Engineer: The target is a PAS domain-containing protein from Ferrovibrio, possibly just one domain of it.

Target sequence: MQTTEDSLPDDLKTLLALWRMQAGTRRFPSRESFDGRTLMPWAGRLHLIEMLEDGDFYFHRFSPISAARLGLDMTGQRLSATVLDERATMTTSGYRRCLSLARPVCDQIAATFGDGRHHTPYDRLMLPLGSNDRPNFLLVGLWFHPADIPPDNHKARI

Starting minibinder: MPESIEEAFDEAMYLGLEEVRRLRREYLERADSPEYRRYLERFFRVLEKYMEKYAERYERRRRRRR

The predicted pose of the binder on its target:
Amino acid sequence: MQTTEDSLPDDLKTLLALWRMQAGTRRFPSRESFDGRTLMPWAGRLHLIEMLEDGDFYFHRFSPISAARLGLDMTGQRLSATVLDERATMTTSGYRRCLSLARPVCDQIAATFGDGRHHTPYDRLMLPLGSNDRPNFLLVGLWFHPADIPPDNHKARI
Amino acid sequence: MPESIEEAFDEAMYLGLEEVRRLRREYLERADSPEYRRYLERFFRVLEKYMEKYAERYERRRRRRR
């Protein structure tokens, strides 16, 4: 479900603010605008994705937290190489919308994990990157509600 | 020479691993059931494995630059 920037968790609002600072007067930052110390607060919760010339998406980096929750790591793979499901459909439309609009896009993705996992939607912030007038890379920030790495039904916090 | 976003991502994993290991210890100490403790052990093992892959990539690049 598409959401507004005002509804983002504070953690992702801070990532959005960083992206805006790095863009400066440009519509979006280049891929060389960030360093590891600056990105460290979101370590584990970021994807780095390229839209290829044929319109497919390639995962240069896949979020370790997402990989742990899904049981798979898509680094180095095309999105089209995965089994199509509801998540893949929502993933694709959000990425295309972000790159087409050339500005930040946020939404909530329904999450259903196996037995014992929380089912609360998670927040996604999609941020375009590139070196010309049309962005071709996405920096994607993820936030699993309510700030837990394990699902809510276990009452643990991460 | 400017750092690429891929290098920044890997450096962030390297820097963040210590915090994740600290969180693992805290969560395991506070776990109040055997089922939940086993879930946490599996979750953190997988999370750290994926982060370590990127952190090792960063460490290799850092050694080559020296």

Analyst: Every structure and outcome here is computed, with nothing measured in an assay.

Engineer: The first step changes the binder's Met51 to Asp and Lys53 to Arg. Is the pair worth keeping?

Analyst: No, predicted binding falls sharply. In the binder's second helix, Met51 rests against the target's Pro64 and Lys53 forms a salt bridge with its Asp73. The variant cannot be placed reliably. A charge at a nonpolar contact may be costly, but the two effects can't be separated.

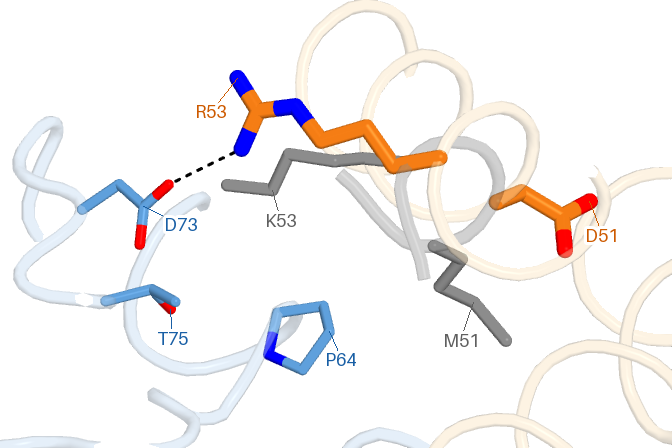
Met51 to Asp and Lys53 to Arg near target Pro64, Asp73 and Thr75, with old side chains gray, new ones orange and target residues blue. These views use one predicted model apiece and draw its polar contacts as dashes; the text goes by what most predictions agree on, which may be fewer bonds.

Engineer: How does Tyr27 to Asp look, in the binder's first helix?

Analyst: Unremarkable, with predicted binding about unchanged. Tyr27 lies against the target's Arg157 and Ile158 and hydrogen-bonds to their backbone, whereas Asp only grazes the target's Lys155 and Arg157. Those contacts with the target's tail seem dispensable. The starting design stays.

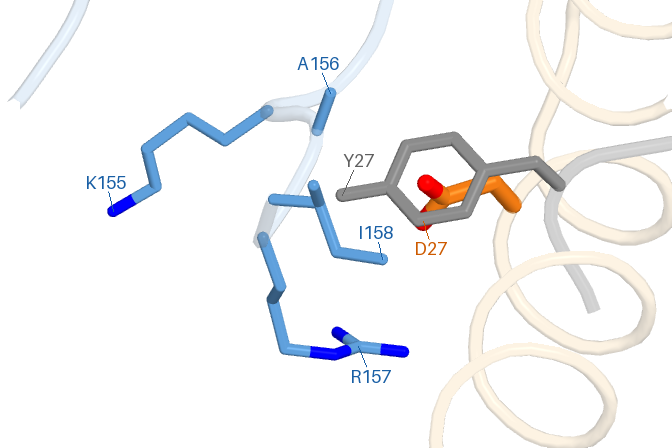
Tyr27 to Asp beside target Lys155, Ala156, Arg157 and Ile158.

Engineer: Is Asp10 to Tyr, in the same helix, a downgrade?

Analyst: Yes, a large one in the prediction. Asp10 makes a salt bridge with the target's Arg61. Tyr still touches that arginine but offers no opposing charge, and the binder shifts position. The charge pair probably helps anchor this helix.

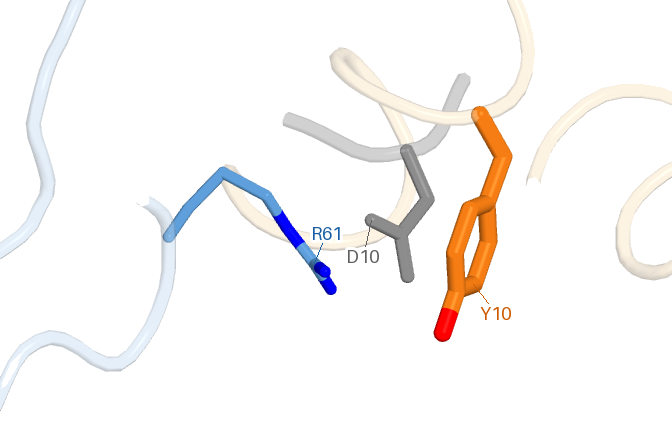
Asp10 to Tyr beside target Arg61.

Engineer: With Ser4 to Ile and Glu11 to Asp, is binding preserved, improved or reduced?

Analyst: It is predicted to be reduced. Binder position 4, in the opening loop, only brushes the target with either side chain. Glu11 sits against the target's Gly36 and hydrogen-bonds to its backbone, while the shorter Asp hardly reaches it. That lost reach is a plausible cause, though the substitutions come together.

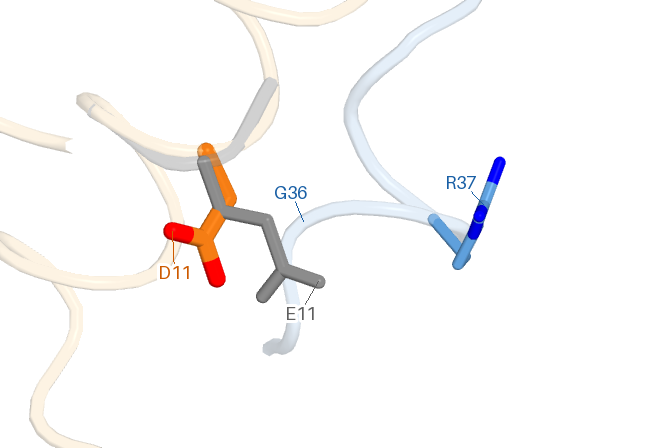
Glu11 to Asp near target Gly36 and Arg37.

Engineer: Would Phe43 to Tyr, in the second helix, be worth adopting?

Analyst: Yes, predicted binding improves. Phe43 contacts the target's Ala68. Tyr keeps that contact, adds the target's Arg69, Ile149 and Pro150, and hydrogen-bonds to the backbone of its Asp148. The binder's Tyr36 also gains a hydrogen bond to the backbone of target Pro150. The added hydroxyl seems to suit a spot where a nonpolar helix surface meets loop backbone. This becomes the best design so far.

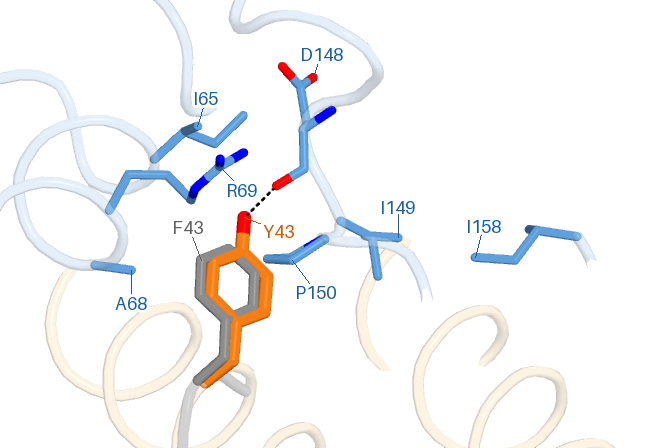
Phe43 to Tyr among target Ile65, Ala68, Arg69, Asp148, Ile149, Pro150 and Ile158.

Engineer: Building on that, how does Phe9 to Gly look?

Analyst: Very poor; modelled binding drops steeply. From the first helix, Phe9 covers Leu46, Leu48 and Arg61 on the target's strands. Gly leaves them largely uncovered, and the binder's Ile5 loses its backbone hydrogen bond to target Arg31. This patch appears to need a hydrophobic side chain, and glycine may also loosen the helix.

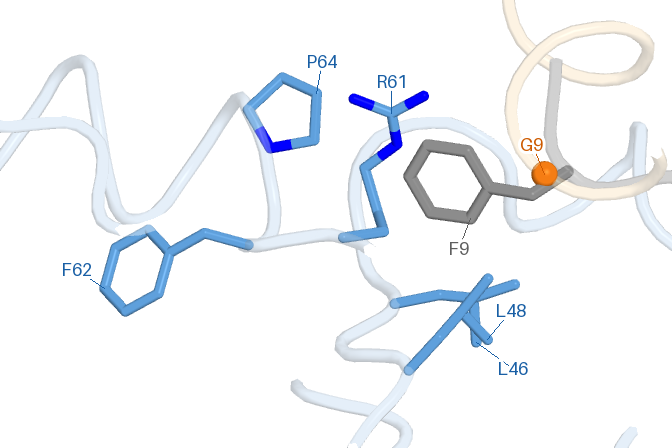
Phe9 to Gly near target Leu46, Leu48, Arg61, Phe62 and Pro64.

Engineer: Are Phe44 to Glu and Tyr54 to Met, both in the second helix, a downgrade?

Analyst: Yes, a severe predicted downgrade. Phe44 leans on the target's Ile149. Tyr54 lies against the target's Arg61 and Pro64, hydrogen-bonding to its Thr75 and the backbone of its Phe62. The variant has no dependable pose, so I can't trace what becomes of either set of contacts.

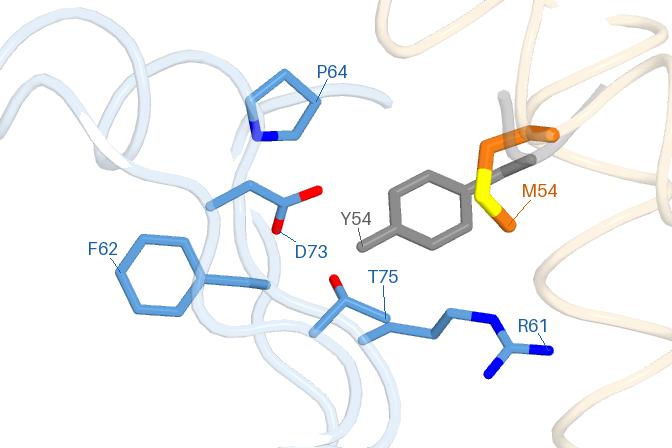
Tyr54 to Met near target Arg61, Phe62, Pro64, Asp73 and Thr75.

Engineer: What happens to binding with Tyr54 to Met alone?

Analyst: It is greatly reduced in the model. Met still touches the target's Arg61 and Pro64, but the hydrogen bonds to Phe62 and Thr75 vanish. This substitution is damaging by itself, which suggests that nonpolar bulk cannot replace tyrosine's ring and hydroxyl here.

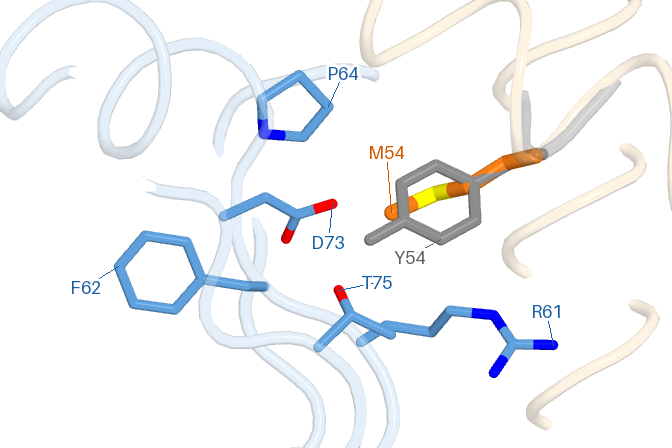
Tyr54 to Met as a single substitution, with target Arg61, Phe62, Pro64, Asp73 and Thr75.

Engineer: Would Leu47 to Ile with Tyr50 to Glu be worth keeping?

Analyst: No, predicted binding declines. Ile retains Leu47's contacts with the target's Pro64 and Ile65 and adds its Ala68. Tyr50 spans the target's Pro64, Ala67 and Asp73, but Glu keeps only Pro64 and brings a negative charge close to Asp73. Repulsion is a likely contributor, although Ile isn't cleared.

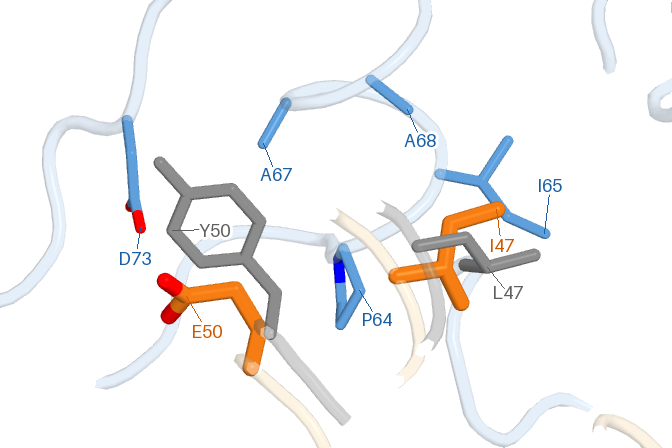
Leu47 to Ile and Tyr50 to Glu near target Pro64, Ile65, Ala67, Ala68 and Asp73.

Engineer: How do Ala8 to Leu and Met13 to Leu look, in the first helix?

Analyst: Very poor; predicted binding deteriorates badly. Ala8 sits against the target's Asp35, and Met13 reaches its Ala43, Gly44 and Pro64. No trustworthy placement emerges for the variant. Branched leucine could fit badly at either site, but this pair doesn't tell us which.

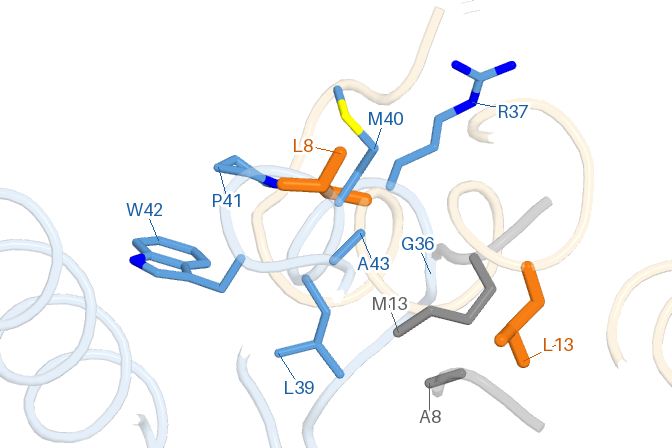
Ala8 to Leu and Met13 to Leu, laid onto the earlier design's pose, near target Gly36, Arg37, Leu39, Met40, Pro41, Trp42 and Ala43.

Engineer: Is Phe44 to Met a downgrade from the best design so far?

Analyst: Yes, it is predicted to be one. Met trades Phe44's contact with the target's Ile149 for one with its Ile158, and the binder's Tyr27 loses Ile149 too. The rigid ring may hold that target loop better than a flexible chain does.

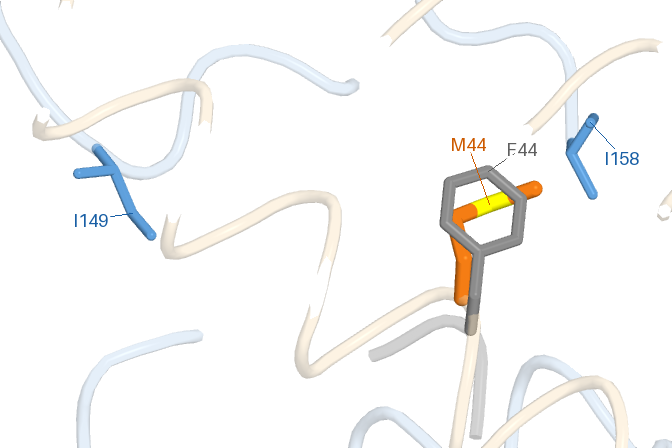
Phe44 to Met with target Ile149 and Ile158.

Engineer: Do Phe9 to Leu and Tyr50 to Met preserve, improve or reduce binding?

Analyst: They improve it in the prediction. Leu9 keeps the target's Leu46, Leu48 and Arg61 and adds its Leu39. Met50 retains tyrosine's contacts with target Pro64, Ala67 and Asp73. Elsewhere, binder Asp32 gains a salt bridge to target Lys155, while binder Lys53 loses its bridge to Asp73. Neither site seems to require a ring, though neither substitution can take the credit alone. Both join Tyr43 in the best design so far.

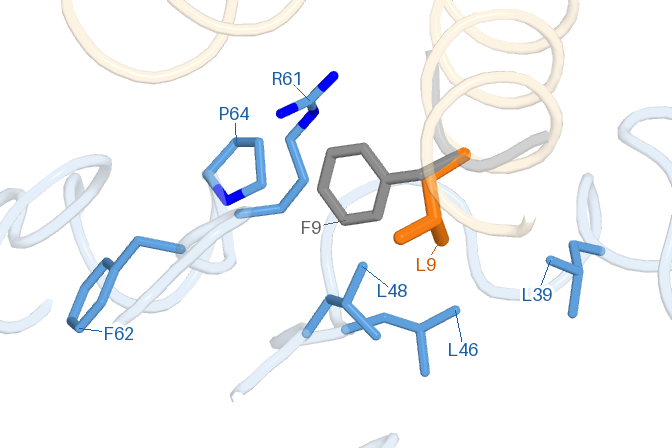
Phe9 to Leu among target Leu39, Leu46, Leu48, Arg61, Phe62 and Pro64.

Engineer: Is Gly16 to Ala, in the first helix, worth adding to that?

Analyst: Not especially; predicted binding barely changes. Gly16 skims the target's Met40, and Ala only skims Met40 and Ala43. The salt bridge from binder Asp32 to target Lys155 disappears without evident cost, so it may matter little. Gly16 stays.

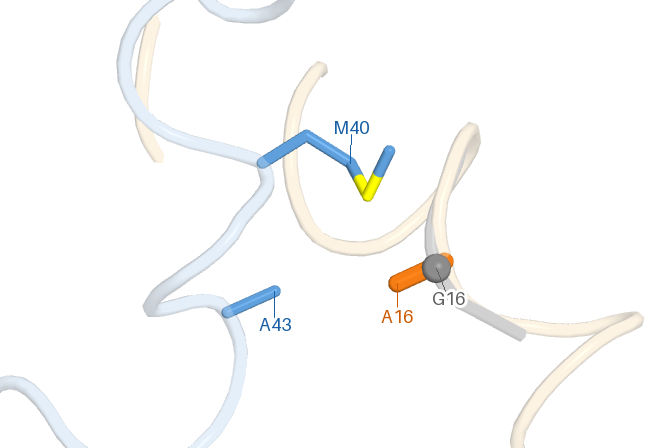
Gly16 to Ala near target Met40 and Ala43.

Engineer: How does Met51 to His look?

Analyst: Poor; computed binding weakens. Both side chains contact the target's Pro64, while the binder's Met13 loses its contact with target Gly44. The contacts explain little, but a polar ring may suit proline's nonpolar surface less well than methionine does.

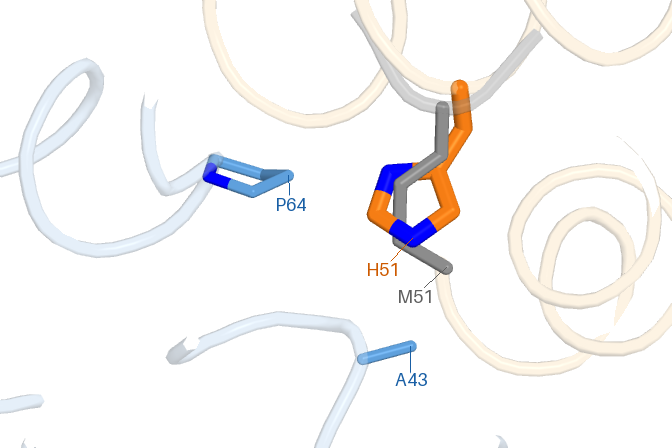
Met51 to His near target Ala43 and Pro64.

Engineer: Is Ala8 to Leu by itself a downgrade?

Analyst: Yes, a major one in the model. Leu contacts the target's Leu39 instead of its Asp35, the binder moves, and binder Glu11 loses its hydrogen bond to target Gly36. There appears to be room only for a small side chain. This could account for the earlier loss with Met13 to Leu, whose own effect remains unknown.

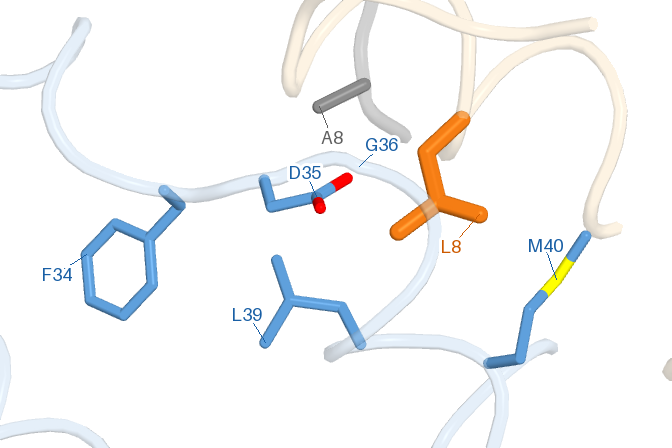
Ala8 to Leu near target Phe34, Asp35, Gly36, Leu39 and Met40.

Engineer: How does binding respond to Tyr36 to Arg together with Met51 to His?

Analyst: It is predicted to be sharply reduced. Tyr36, in the second helix, hydrogen-bonds to the backbone of target Pro150 and rests on the target's Pro151 and Asp152. The variant's position is too uncertain to read contacts from. His51 alone costs less, so replacing Tyr36 probably adds to the damage.

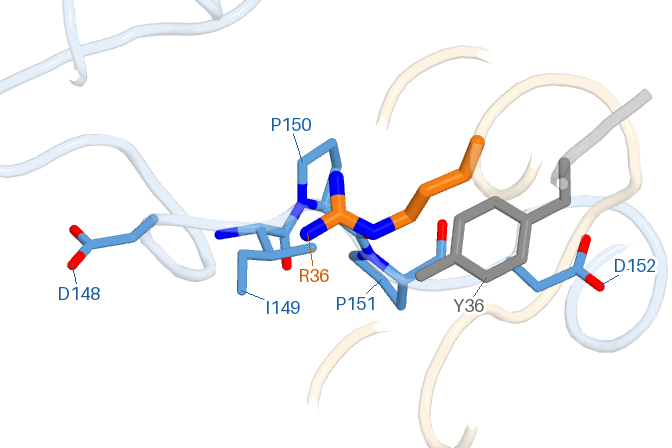
Tyr36 to Arg, laid onto the earlier design's pose, beside target Asp148, Ile149, Pro150, Pro151 and Asp152.

Engineer: Would Val46 to Tyr be worth adopting?

Analyst: No, predicted binding declines steeply. Both residues touch the target's Ala67 and Ala68, but the binder's Tyr43 loses its hydrogen bond to target Asp148, and contacts along that loop rearrange. The larger ring may disturb the close fit between binder and target helices.

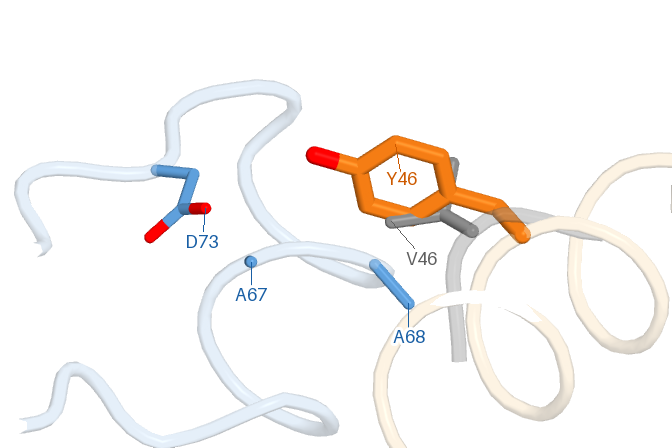
Val46 to Tyr near target Ala67, Ala68 and Asp73.

Engineer: How does Glu3 to Lys look alongside Met51 to His?

Analyst: Poor; expected binding deteriorates. In the opening loop, Glu3 and Lys3 both merely brush the target around its Arg31 to Phe34. His51 still touches target Pro64, and binder Met13 again loses target Gly44. This resembles His51 alone, so the charge reversal shows no clear effect.

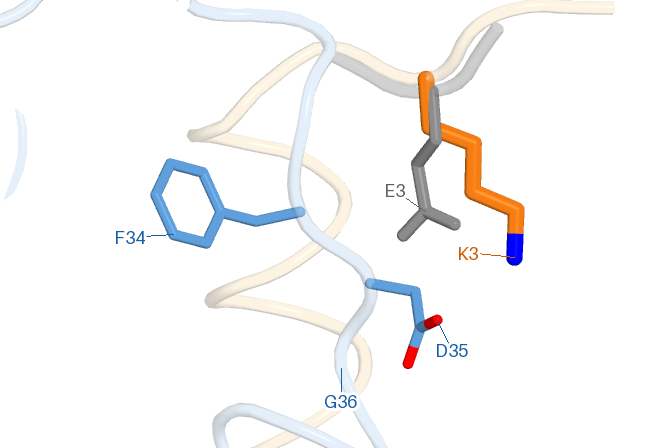
Glu3 to Lys near target Phe34, Asp35 and Gly36.

Engineer: Is Tyr27 to Trp a downgrade?

Analyst: Yes, according to the prediction. Tyr27 now rests on the target's Ile149, whereas Trp contacts its Pro151 and Ile158. The binder's Tyr36 loses its contact with Pro151 and its hydrogen bond to Pro150. Since Asp27 was tolerated in the starting design, the trouble is more likely bulk displacing Tyr36 than a need for tyrosine.

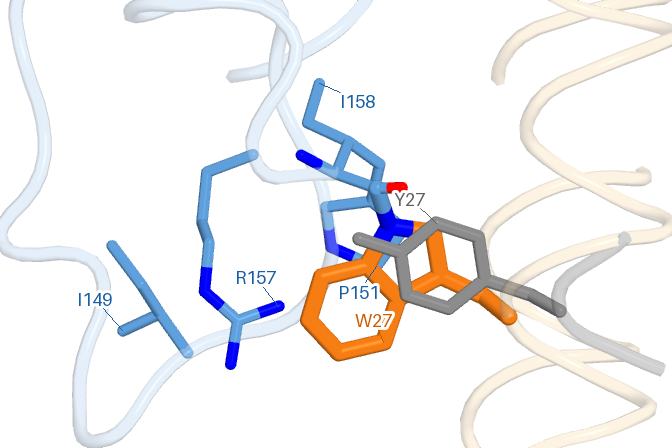
Tyr27 to Trp near target Ile149, Pro151, Arg157 and Ile158.

Engineer: Which design is best overall?

Analyst: The one carrying Phe43 to Tyr, Phe9 to Leu and Tyr50 to Met. It is predicted to bind far better than the start, with a confidently modelled interface.

Final sequence: MPESIEEALDEAMYLGLEEVRRLRREYLERADSPEYRRYLERYFRVLEKMMEKYAERYERRRRRRR

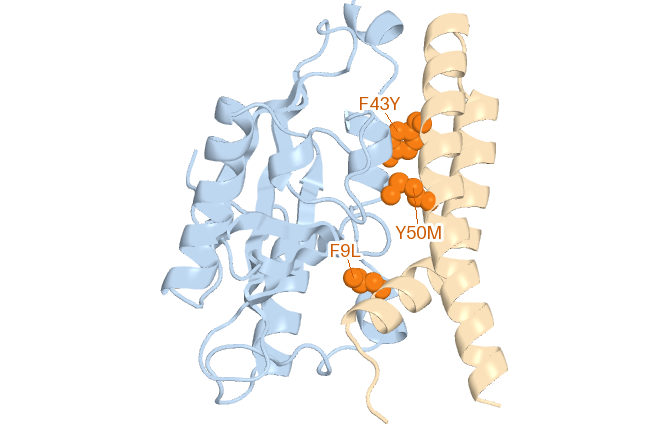
The final complex, with the target pale blue, the binder pale orange and side chains that differ from the start as orange spheres.

Engineer: So what does this target want from a binder?

Analyst: On the binder's first helix, the predictions favor a hydrophobic residue at position 9, such as Leu, over the target's Leu39, Leu46 and Leu48. They also favor a small Ala8, an acidic Asp10 facing target Arg61, and probably Glu11 for its reach to target Gly36.

On the second helix, they favor Leu47, Met50 and Met51 around the target's Pro64, with a compact Val46 against its Ala67 and Ala68. Binder Tyr43, Phe44 and probably Tyr36 hold the target loop from Asp148 to Asp152, and Tyr54 hydrogen-bonds to target Thr75. Tyrosine seems especially useful where its hydroxyl finds a partner.

The predictions argue against extra bulk at binder positions 8, 27 and 46, Gly at 9, polar residues at 51, and losing the charge at 10 or the tyrosine at 54. An acidic side chain near the target's Asp73 also looks unfavorable, though that evidence comes only from paired substitutions.